A site that mixes exposed hydrophobic side chains with acidic and polar groups sets a binder a chemical problem: it must cover the greasy patches while compensating each polar group for the water it displaces. The target here, a bacterial universal stress protein, offered such a surface to a helical minibinder of 84 residues. All structures and effects on binding were computed, and none was measured.

Target sequence: MLPHYKKILFATDLSAGAPEVLRHAISLARAYQSEVEILHVLPDINPSVINEVALVMGTDQLAEYELAHTDDVIDTIRQQIQHLAAQELAEHPDDLARIQAIEVHHGPPAATILEEADRYGADLLILGAHGREKLEYALLGSVAKRVMLHATMPVLLVHLDKS

Starting binder: SKLEKLEERLAELEEEKESYEYLIEILMYYFPERRKKIKDKKDKKKLKKKVKKMYKFLIKKIDKVLEQIEEVEEEIEEVEEEEQ

Here is the predicted structure of the unmutated complex.
């Protein structure tokens, strides 16, 4: 029996390539008449990193960011993801409607992605590979490895073309 | 054991890296919205300068921690070879 993808979870790291990975998720959702959930995970901040950053920015600014209502940060990021999706799919409003939810959660990234995939009932999990100039580190690279090792559903890793 | 200590060190480095990545997200996605609410032009400019400085600091720290992760991964491989 060939697989049917009805619930697609797209886990994004909000890199510059995220709109292109979203287009892949939406293209598959169109082909299979799927729902899409977009997930972004916010990791917890290590206290030793807080101390280092306070030396550069001053304790008032960093404390305000970290102590300023975590819900406010989550809402801001959710709105940014919504705007990115609306911009990317501006010419495809029917496809924008395939996005059933945008979730932003705190927690360990790989574990949180896997828990959300299970909760949502995802039959396909889509992750982006990092390919960006401005952020030369792998935001989702080690997370993608851990997700692929433990996932119970198919995982699609989207590599981005430079051209 | 030696392997356990190396794996603990690797987990610590990964957690540190994730913290820097989260702060970059705050600078990129949350901070512009906060900056729009600041009315004093001098305060806006000072905050923008601090954010640029912080972004450069965080990128440098991420590059350093990635190098440290690679070093720990090499040590783990060496220890595993010695146990064979």
């Amino acid at each position: 029996m060939l697989p049917h993808y009805k619930k697609i979870l797209f886990a994004t790291d909000l890199s510059a390539g995220a709109p292109e990975v979203l287009r892949h998720a939406i293209s598959l959702a169109r082909a299979y008449q799927s729902e899409v959930e977009i997930l972004h995970v916010l990791p917890d901040i290590n206290p030793s990193v807080i101390n280092e950053v306070a030396l550069v920015m001053g304790t008032d600014q960093l404390a305000e960011y970290e102590l300023a209502h975590t819900d406010d940060v989550i809402d801001t990021i959710r709105q940014q993801i919504q705007h990115l999706a609306a911009q990317e799919l501006a010419e495809h409003p029917d496809d924008l409607a395939r996005i059933q939810a945008i979730e932003v959660h705190h927690g360990p990234p790989a574990a949180t992605i896997l828990e959300e995939a299970d909760r949502y009932g995802a039959d396909l999990l889509i992750l982006g590979a990092h390919g960006r100039e401005k952020l030369e580190y792998a935001l989702l690279g080690s997370v993608a490895k851990r997700v692929m090792l433990h996932a119970t559903m198919p995982v699609l890793l989207v590599h981005l073309d430079k051209s | 054991s030696k392997l356990e200590k190396l794996e603990e060190r690797l987990a610590e480095l990964e957690e540190e890296k994730e913290s820097y990545e989260y702060l970059i997200e705050i600078l990129m996605y949350y901070f512009p919205e906060r900056r729009k609410k600041i009315k004093d032009k001098k305060d806006k400019k000072k905050l923008k300068k601090k954010v640029k400085k912080m972004y450069k600091f965080l990128i440098k720290k991420i590059d350093k921690v990635l190098e440290q992760i690679e070093e720990v991964e090499e040590e783990i491989e060496e220890v595993e070879e010695e146990e064979q």

In the starting model, the binder's first helix laid Y22 against target L42, P43 and I45, and Y30 against target D72, V73 and T76. Its second helix brought M54 to a hydrophobic patch formed by target V53, V56 and M57. Each mutant was made from the template, meaning the best design so far, and compared with it.

## Mutant 1: M54A

M54A in the binder, when compared with the template, produced equivalent predicted binding. The methionine had covered target V53, V56 and M57, whereas alanine reached only M57. Binder L58 picked up the contact with target V53, which may have offset the smaller side chain. The replacement was not kept.

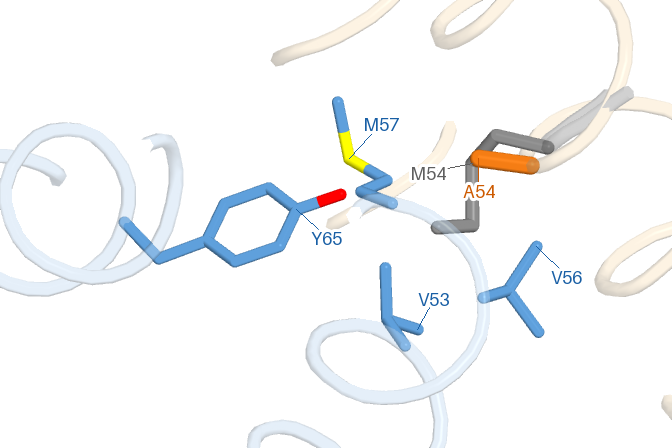
Binder M54A, with the old side chain in gray, the new one in orange, and target V53, V56, M57 and Y65 in blue. Dashes in these pictures mark polar contacts in a single prediction; the discussion ignores those that don't recur across predictions.

## Mutant 2: E15H, E18K, Y30L, F31V

Predicted binding under E15H, E18K, Y30L and F31V, all in the first helix, was impaired. In the template, binder E18 formed a salt bridge with target R146, Y30 hydrogen-bonded to target D72, and F31 rested on target Y65. Lysine reversed the charge and leucine lacked the hydroxyl, both plausible costs. However, the mutant could not be placed reliably on the target, and no single replacement could be blamed. The template stood.

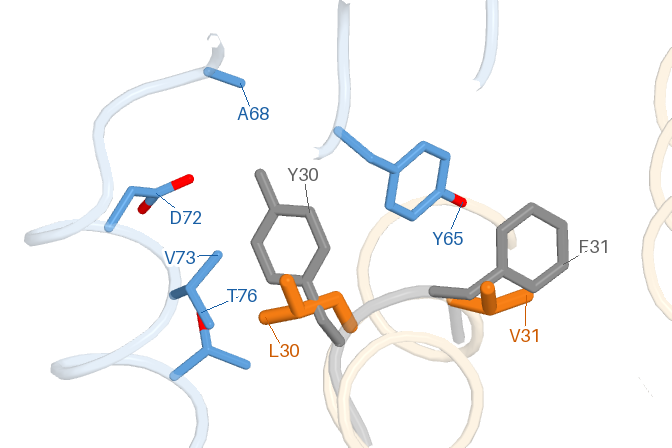
Binder Y30L and F31V, overlaid on the template's pose, with target Y65, D72, V73 and T76.

## Mutant 3: K17E

K17E, when placed in the template, left predicted binding where it was. This first-helix lysine only grazed target S142, and glutamate grazed target L139 and S142. With neither side chain in a salt bridge to the target, reversing the charge probably had little to disturb. Lysine stayed.

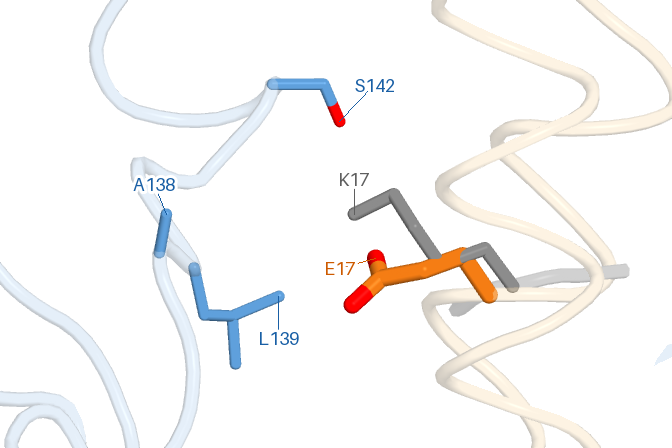
Binder K17E near target A138, L139 and S142.

## Mutant 4: L47M

L47M in the second helix produced modelled binding equivalent to the template's. Neither leucine nor the more flexible methionine held a lasting contact with the target, so this hydrophobic exchange apparently changed little at the interface. It was not carried forward.

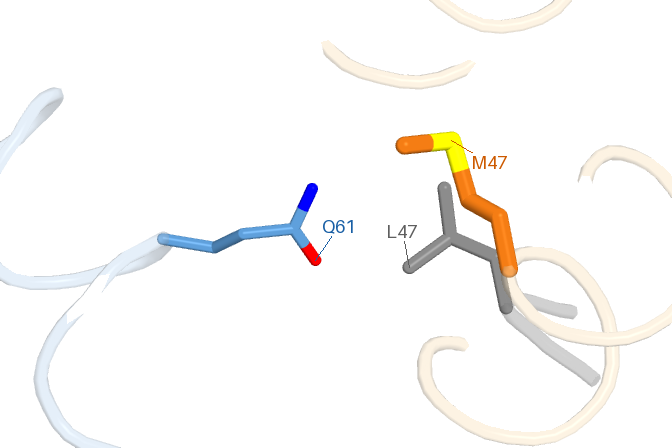
Binder L47M shown with target Q61.

## Mutant 5: S19Y, M28L, L58M, L66R

Under S19Y, M28L, L58M and L66R, binding was predicted to be impaired. Of the original residues, only S19 steadily engaged the target, fitting against its I45, N46 and V49 and hydrogen-bonding to the backbone of its D44 and N46. A serine so close to the main chain may leave no room for a tyrosine ring. That remained a guess, since the replacements came together and the model of the complex was unreliable. None was kept.

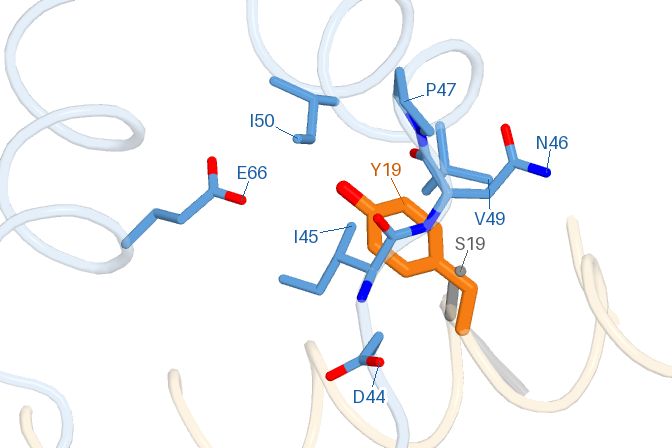
Binder S19Y, overlaid on the template's pose, with target D44, I45, N46 and V49.

## Mutant 6: E18G

Placing E18G in the template left computed binding about the same. Glutamate had lain against target P43 and P109 and paired with target R146, while glycine merely brushed target P43 and D44. The binder also shifted, and its Y22 lost contact with target P43. The contacts did not explain why these losses cost so little. The template kept E18.

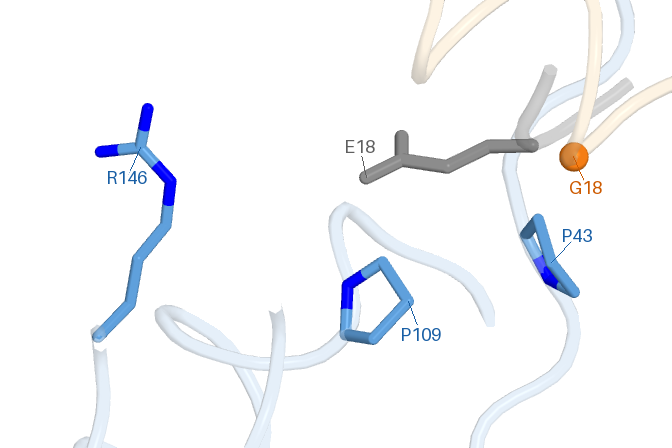
Binder E18G beside target P43, P109 and R146.

## Mutant 7: E15A

E15A, compared with the template, gave equivalent predicted binding. The first-helix glutamate had only skimmed target N46, and alanine made no lasting contact. Trimming a side chain to a methyl group tests what the rest of it contributed, and here that seemed to be little. The template was unchanged.

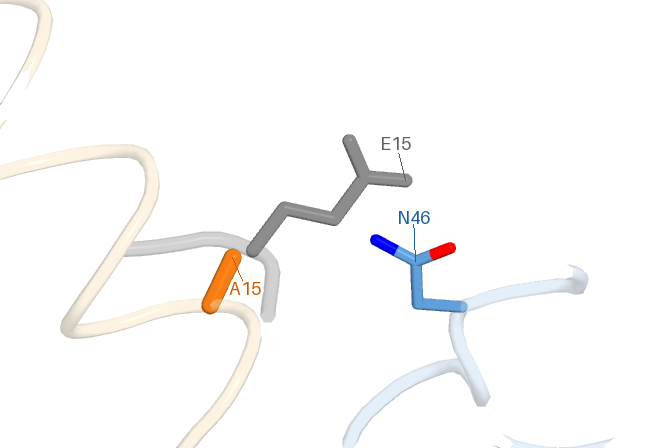
Binder E15A shown with target N46.

## Mutant 8: E15S

Predicted binding under E15S was improved. Serine formed a hydrogen bond with target N46, where glutamate had made only a glancing contact. Because alanine had brought no benefit, the gain probably came from the hydroxyl, a good partner for asparagine, and not simply from removing the charge. Binder S19 lost its packing against target N46, and M54 against target V53, but this mutant still became the template.

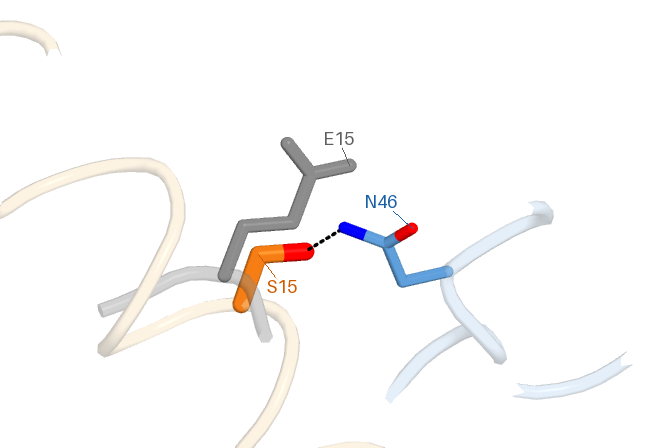
Binder E15S shown with target N46.

## Mutant 9: L23I

L23I, when placed in the new template, left predicted binding essentially unchanged. Leucine in the first helix had touched target I45, whereas isoleucine, which branches closer to the backbone, met target V53 and Y65. Binder R34 also gained a salt bridge with target E64. The new contacts seemed worth about as much as the old, and leucine stayed.

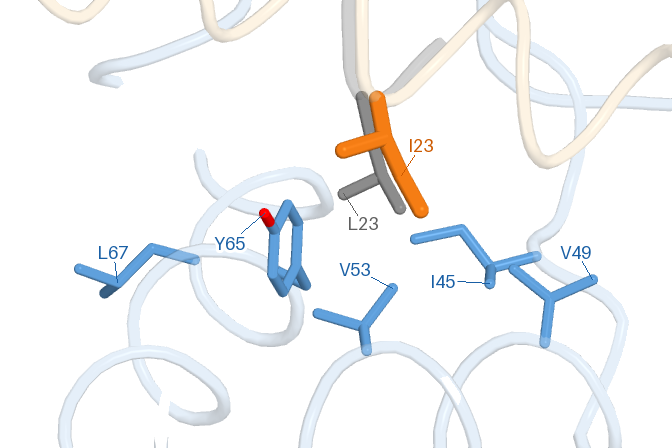
Binder L23I among target I45, V49, V53, Y65 and L67.

## Mutant 10: E14K, L23A, E25M, F31V

E14K, L23A, E25M and F31V together produced far looser predicted binding than the template. Beforehand, binder E14 had hydrogen-bonded to target S142 and E25 to target H40, while L23 and F31 lay against target I45 and E66, respectively. Removing hydrogen-bond acceptors while shrinking hydrophobic side chains may have loosened much of the first helix, but no dependable model of the complex emerged to show it. All were discarded.

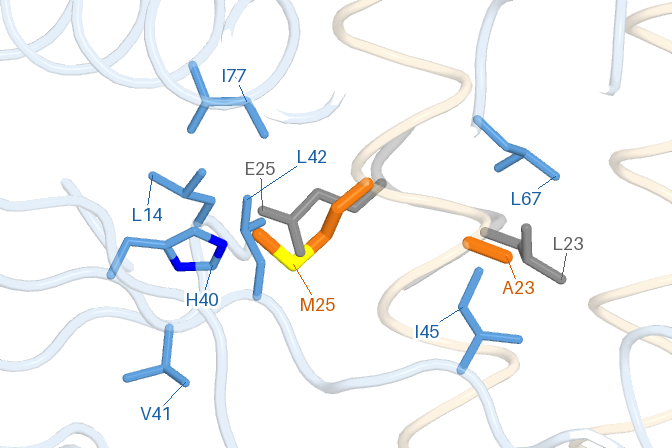
Binder E25M and L23A, overlaid on the template's pose, with target L14, H40, I45 and I77.

## Mutant 11: I26L

Binding under I26L was predicted to improve. Isoleucine had scarcely reached target V73, while leucine settled against it. Nearby in the first helix, E25 gained contact with target L14 and Y30 a hydrogen bond to target D72. Since these isomers share size and hydrophobic character, shape was the likely cause. L26 joined S15 in the template.

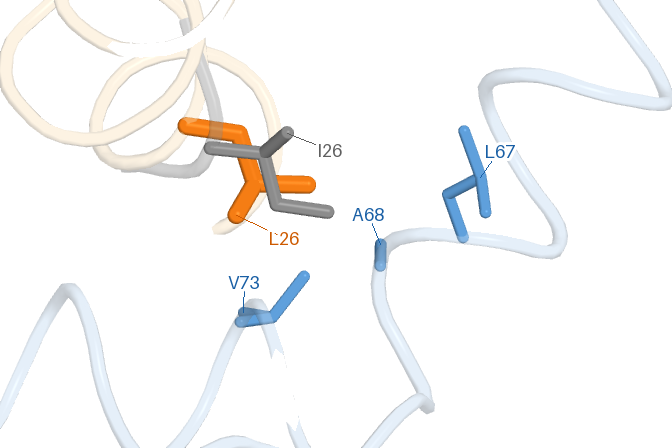
Binder I26L beside target L67, A68 and V73.

## Mutant 12: F57Y

F57Y, when placed in the template, shifted predicted binding unfavorably. In the second helix, both rings lay against target E52 and V56, and tyrosine added a hydrogen bond to that glutamate. A new hydrogen bond need not repay the cost of stripping water from its partners, although the contacts alone did not account for the decline. The template kept phenylalanine.

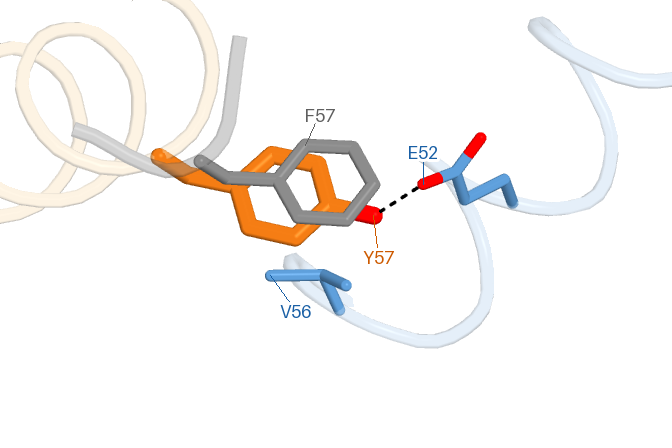
Binder F57Y beside target E52 and V56.

## Mutant 13: E33L

E33L in the binder produced far looser modelled binding than the template. Glutamate had rested against target T76, but leucine found no steady partner. Further along the first helix, E25 lost its packing against target L14 and H40, and Y29 against target L14, although Y22 gained contact with target H69. The size of the drop may have reflected this wider rearrangement. Glutamate was retained.

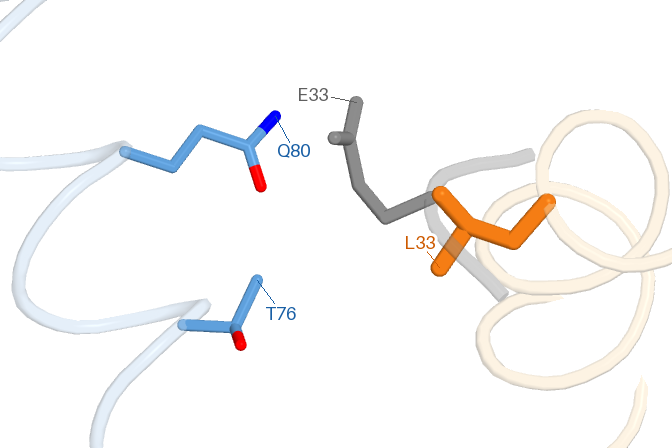
Binder E33L near target T76 and Q80.

## Mutant 14: F31R

Computed binding under F31R was impaired. Neither phenylalanine in this template nor arginine in the mutant held a steady target contact. The effect may have been indirect, because the neighboring binder Y30 lost both its hydrogen bond and its packing with target D72, and E25 lost touch with target L14. The replacement was dropped.

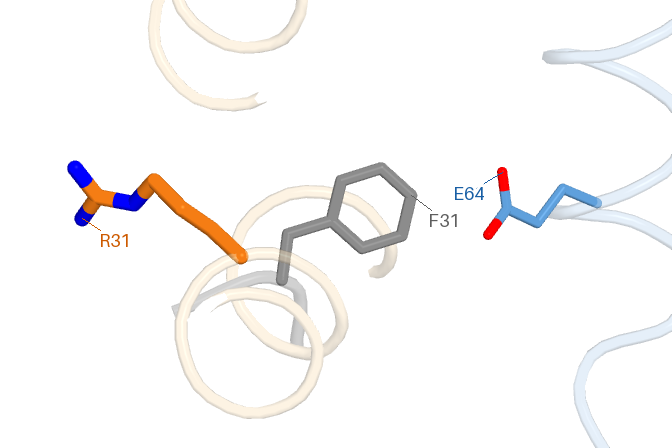
Binder F31R shown with target E64.

## Mutant 15: Y29I, M54A, F57Y, D63K

Y29I, M54A, F57Y and D63K, placed together in the template, shifted predicted binding very unfavorably. Isoleucine gave up the tyrosine's contact with target L14, touching target T76 and Q80. Alanine lost target V53, Y57 hydrogen-bonded to target E52, and binder position 63 stayed out of contact. The bond from binder S15 to target N46 also vanished. Losses on both helices may have added up, but their shares could not be separated. The template stood.

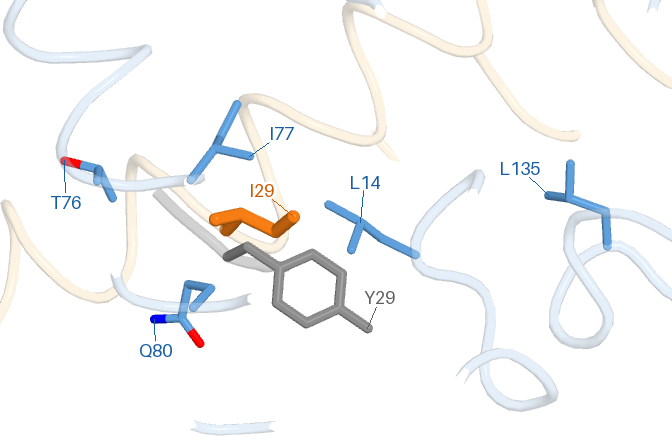
Binder Y29I among target L14, T76, I77 and Q80.

## Mutant 16: I24V, K50F, F57Y, K61R

I24V, K50F, F57Y and K61R, when compared with the template, produced tighter predicted binding. Binder K50 had touched only target M57, whereas phenylalanine spread across target M57, Q61 and Y65. Binder R61 kept the lysine's salt bridge with target E52 and also lay against it, while Y57 hydrogen-bonded to the same glutamate. Binder position 24 had no steady contact before or after.

An aromatic ring suits methionine and tyrosine neighbors, making F50 a plausible contributor, though it was never tested alone. F57Y had been unfavorable by itself, so its companions either outweighed its cost or changed its setting. All four replacements were carried forward.

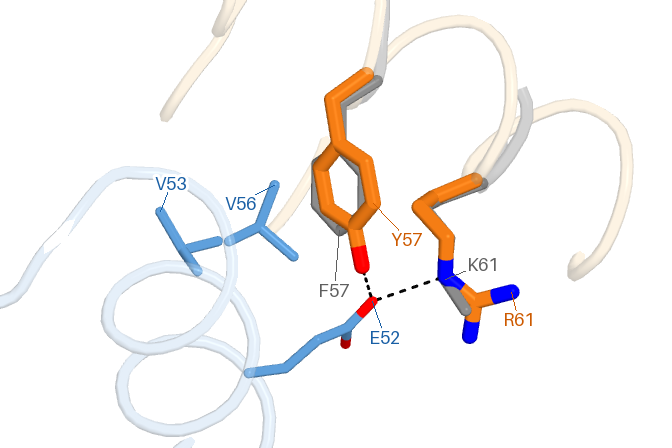
Binder F57Y and K61R beside target E52, V53 and V56.

## The resulting design

The best design overall was mutant 16, which carried E15S, I24V, I26L, K50F, F57Y and K61R. It was predicted to bind far better than the starting binder, and its interface was modelled with confidence.

Final binder: SKLEKLEERLAELESEKESYEYLVELLMYYFPERRKKIKDKKDKKKLKKFVKKMYKYLIKRIDKVLEQIEEVEEEIEEVEEEEQ

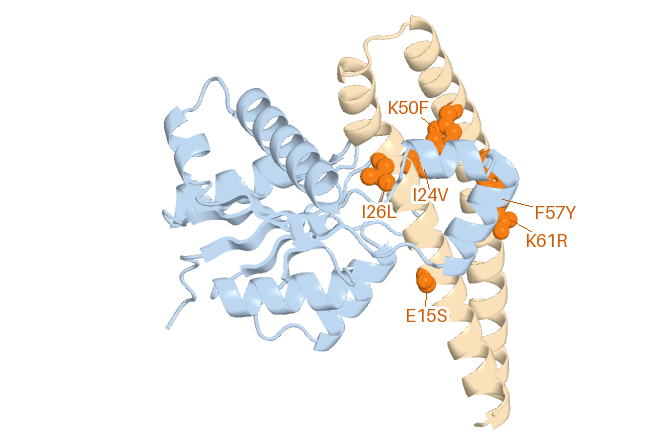
The whole final complex, with the target in pale blue, the binder in pale orange and the side chains that differ from the start as orange spheres.

On the binder's first helix, the predictions favored close fit: a small hydroxyl side chain at position 15 for target N46, and leucine at 26 for target V73. Around them, the modelled interface rested on a compact S19 against the target backbone, E25 bonded to target H40, and tyrosines at 20, 22, 29 and 30, whose rings covered target V49, L42, L14 and V73, respectively. On the second helix, the predictions favored an aromatic ring at 50 over target M57 and Y65, with tyrosine at 57 and arginine at 61 around target E52, but only as a set that also included V24.

The predictions argued against leucine at binder position 33, arginine at 31 and tyrosine at 57 on its own. They also disfavored combinations that enlarged binder S19 or removed E25, Y29 or Y30, although those changes were never isolated. Overall, they favored side chains shaped to the target's hydrophobic patches, with the surrounding polar partnerships largely left in place.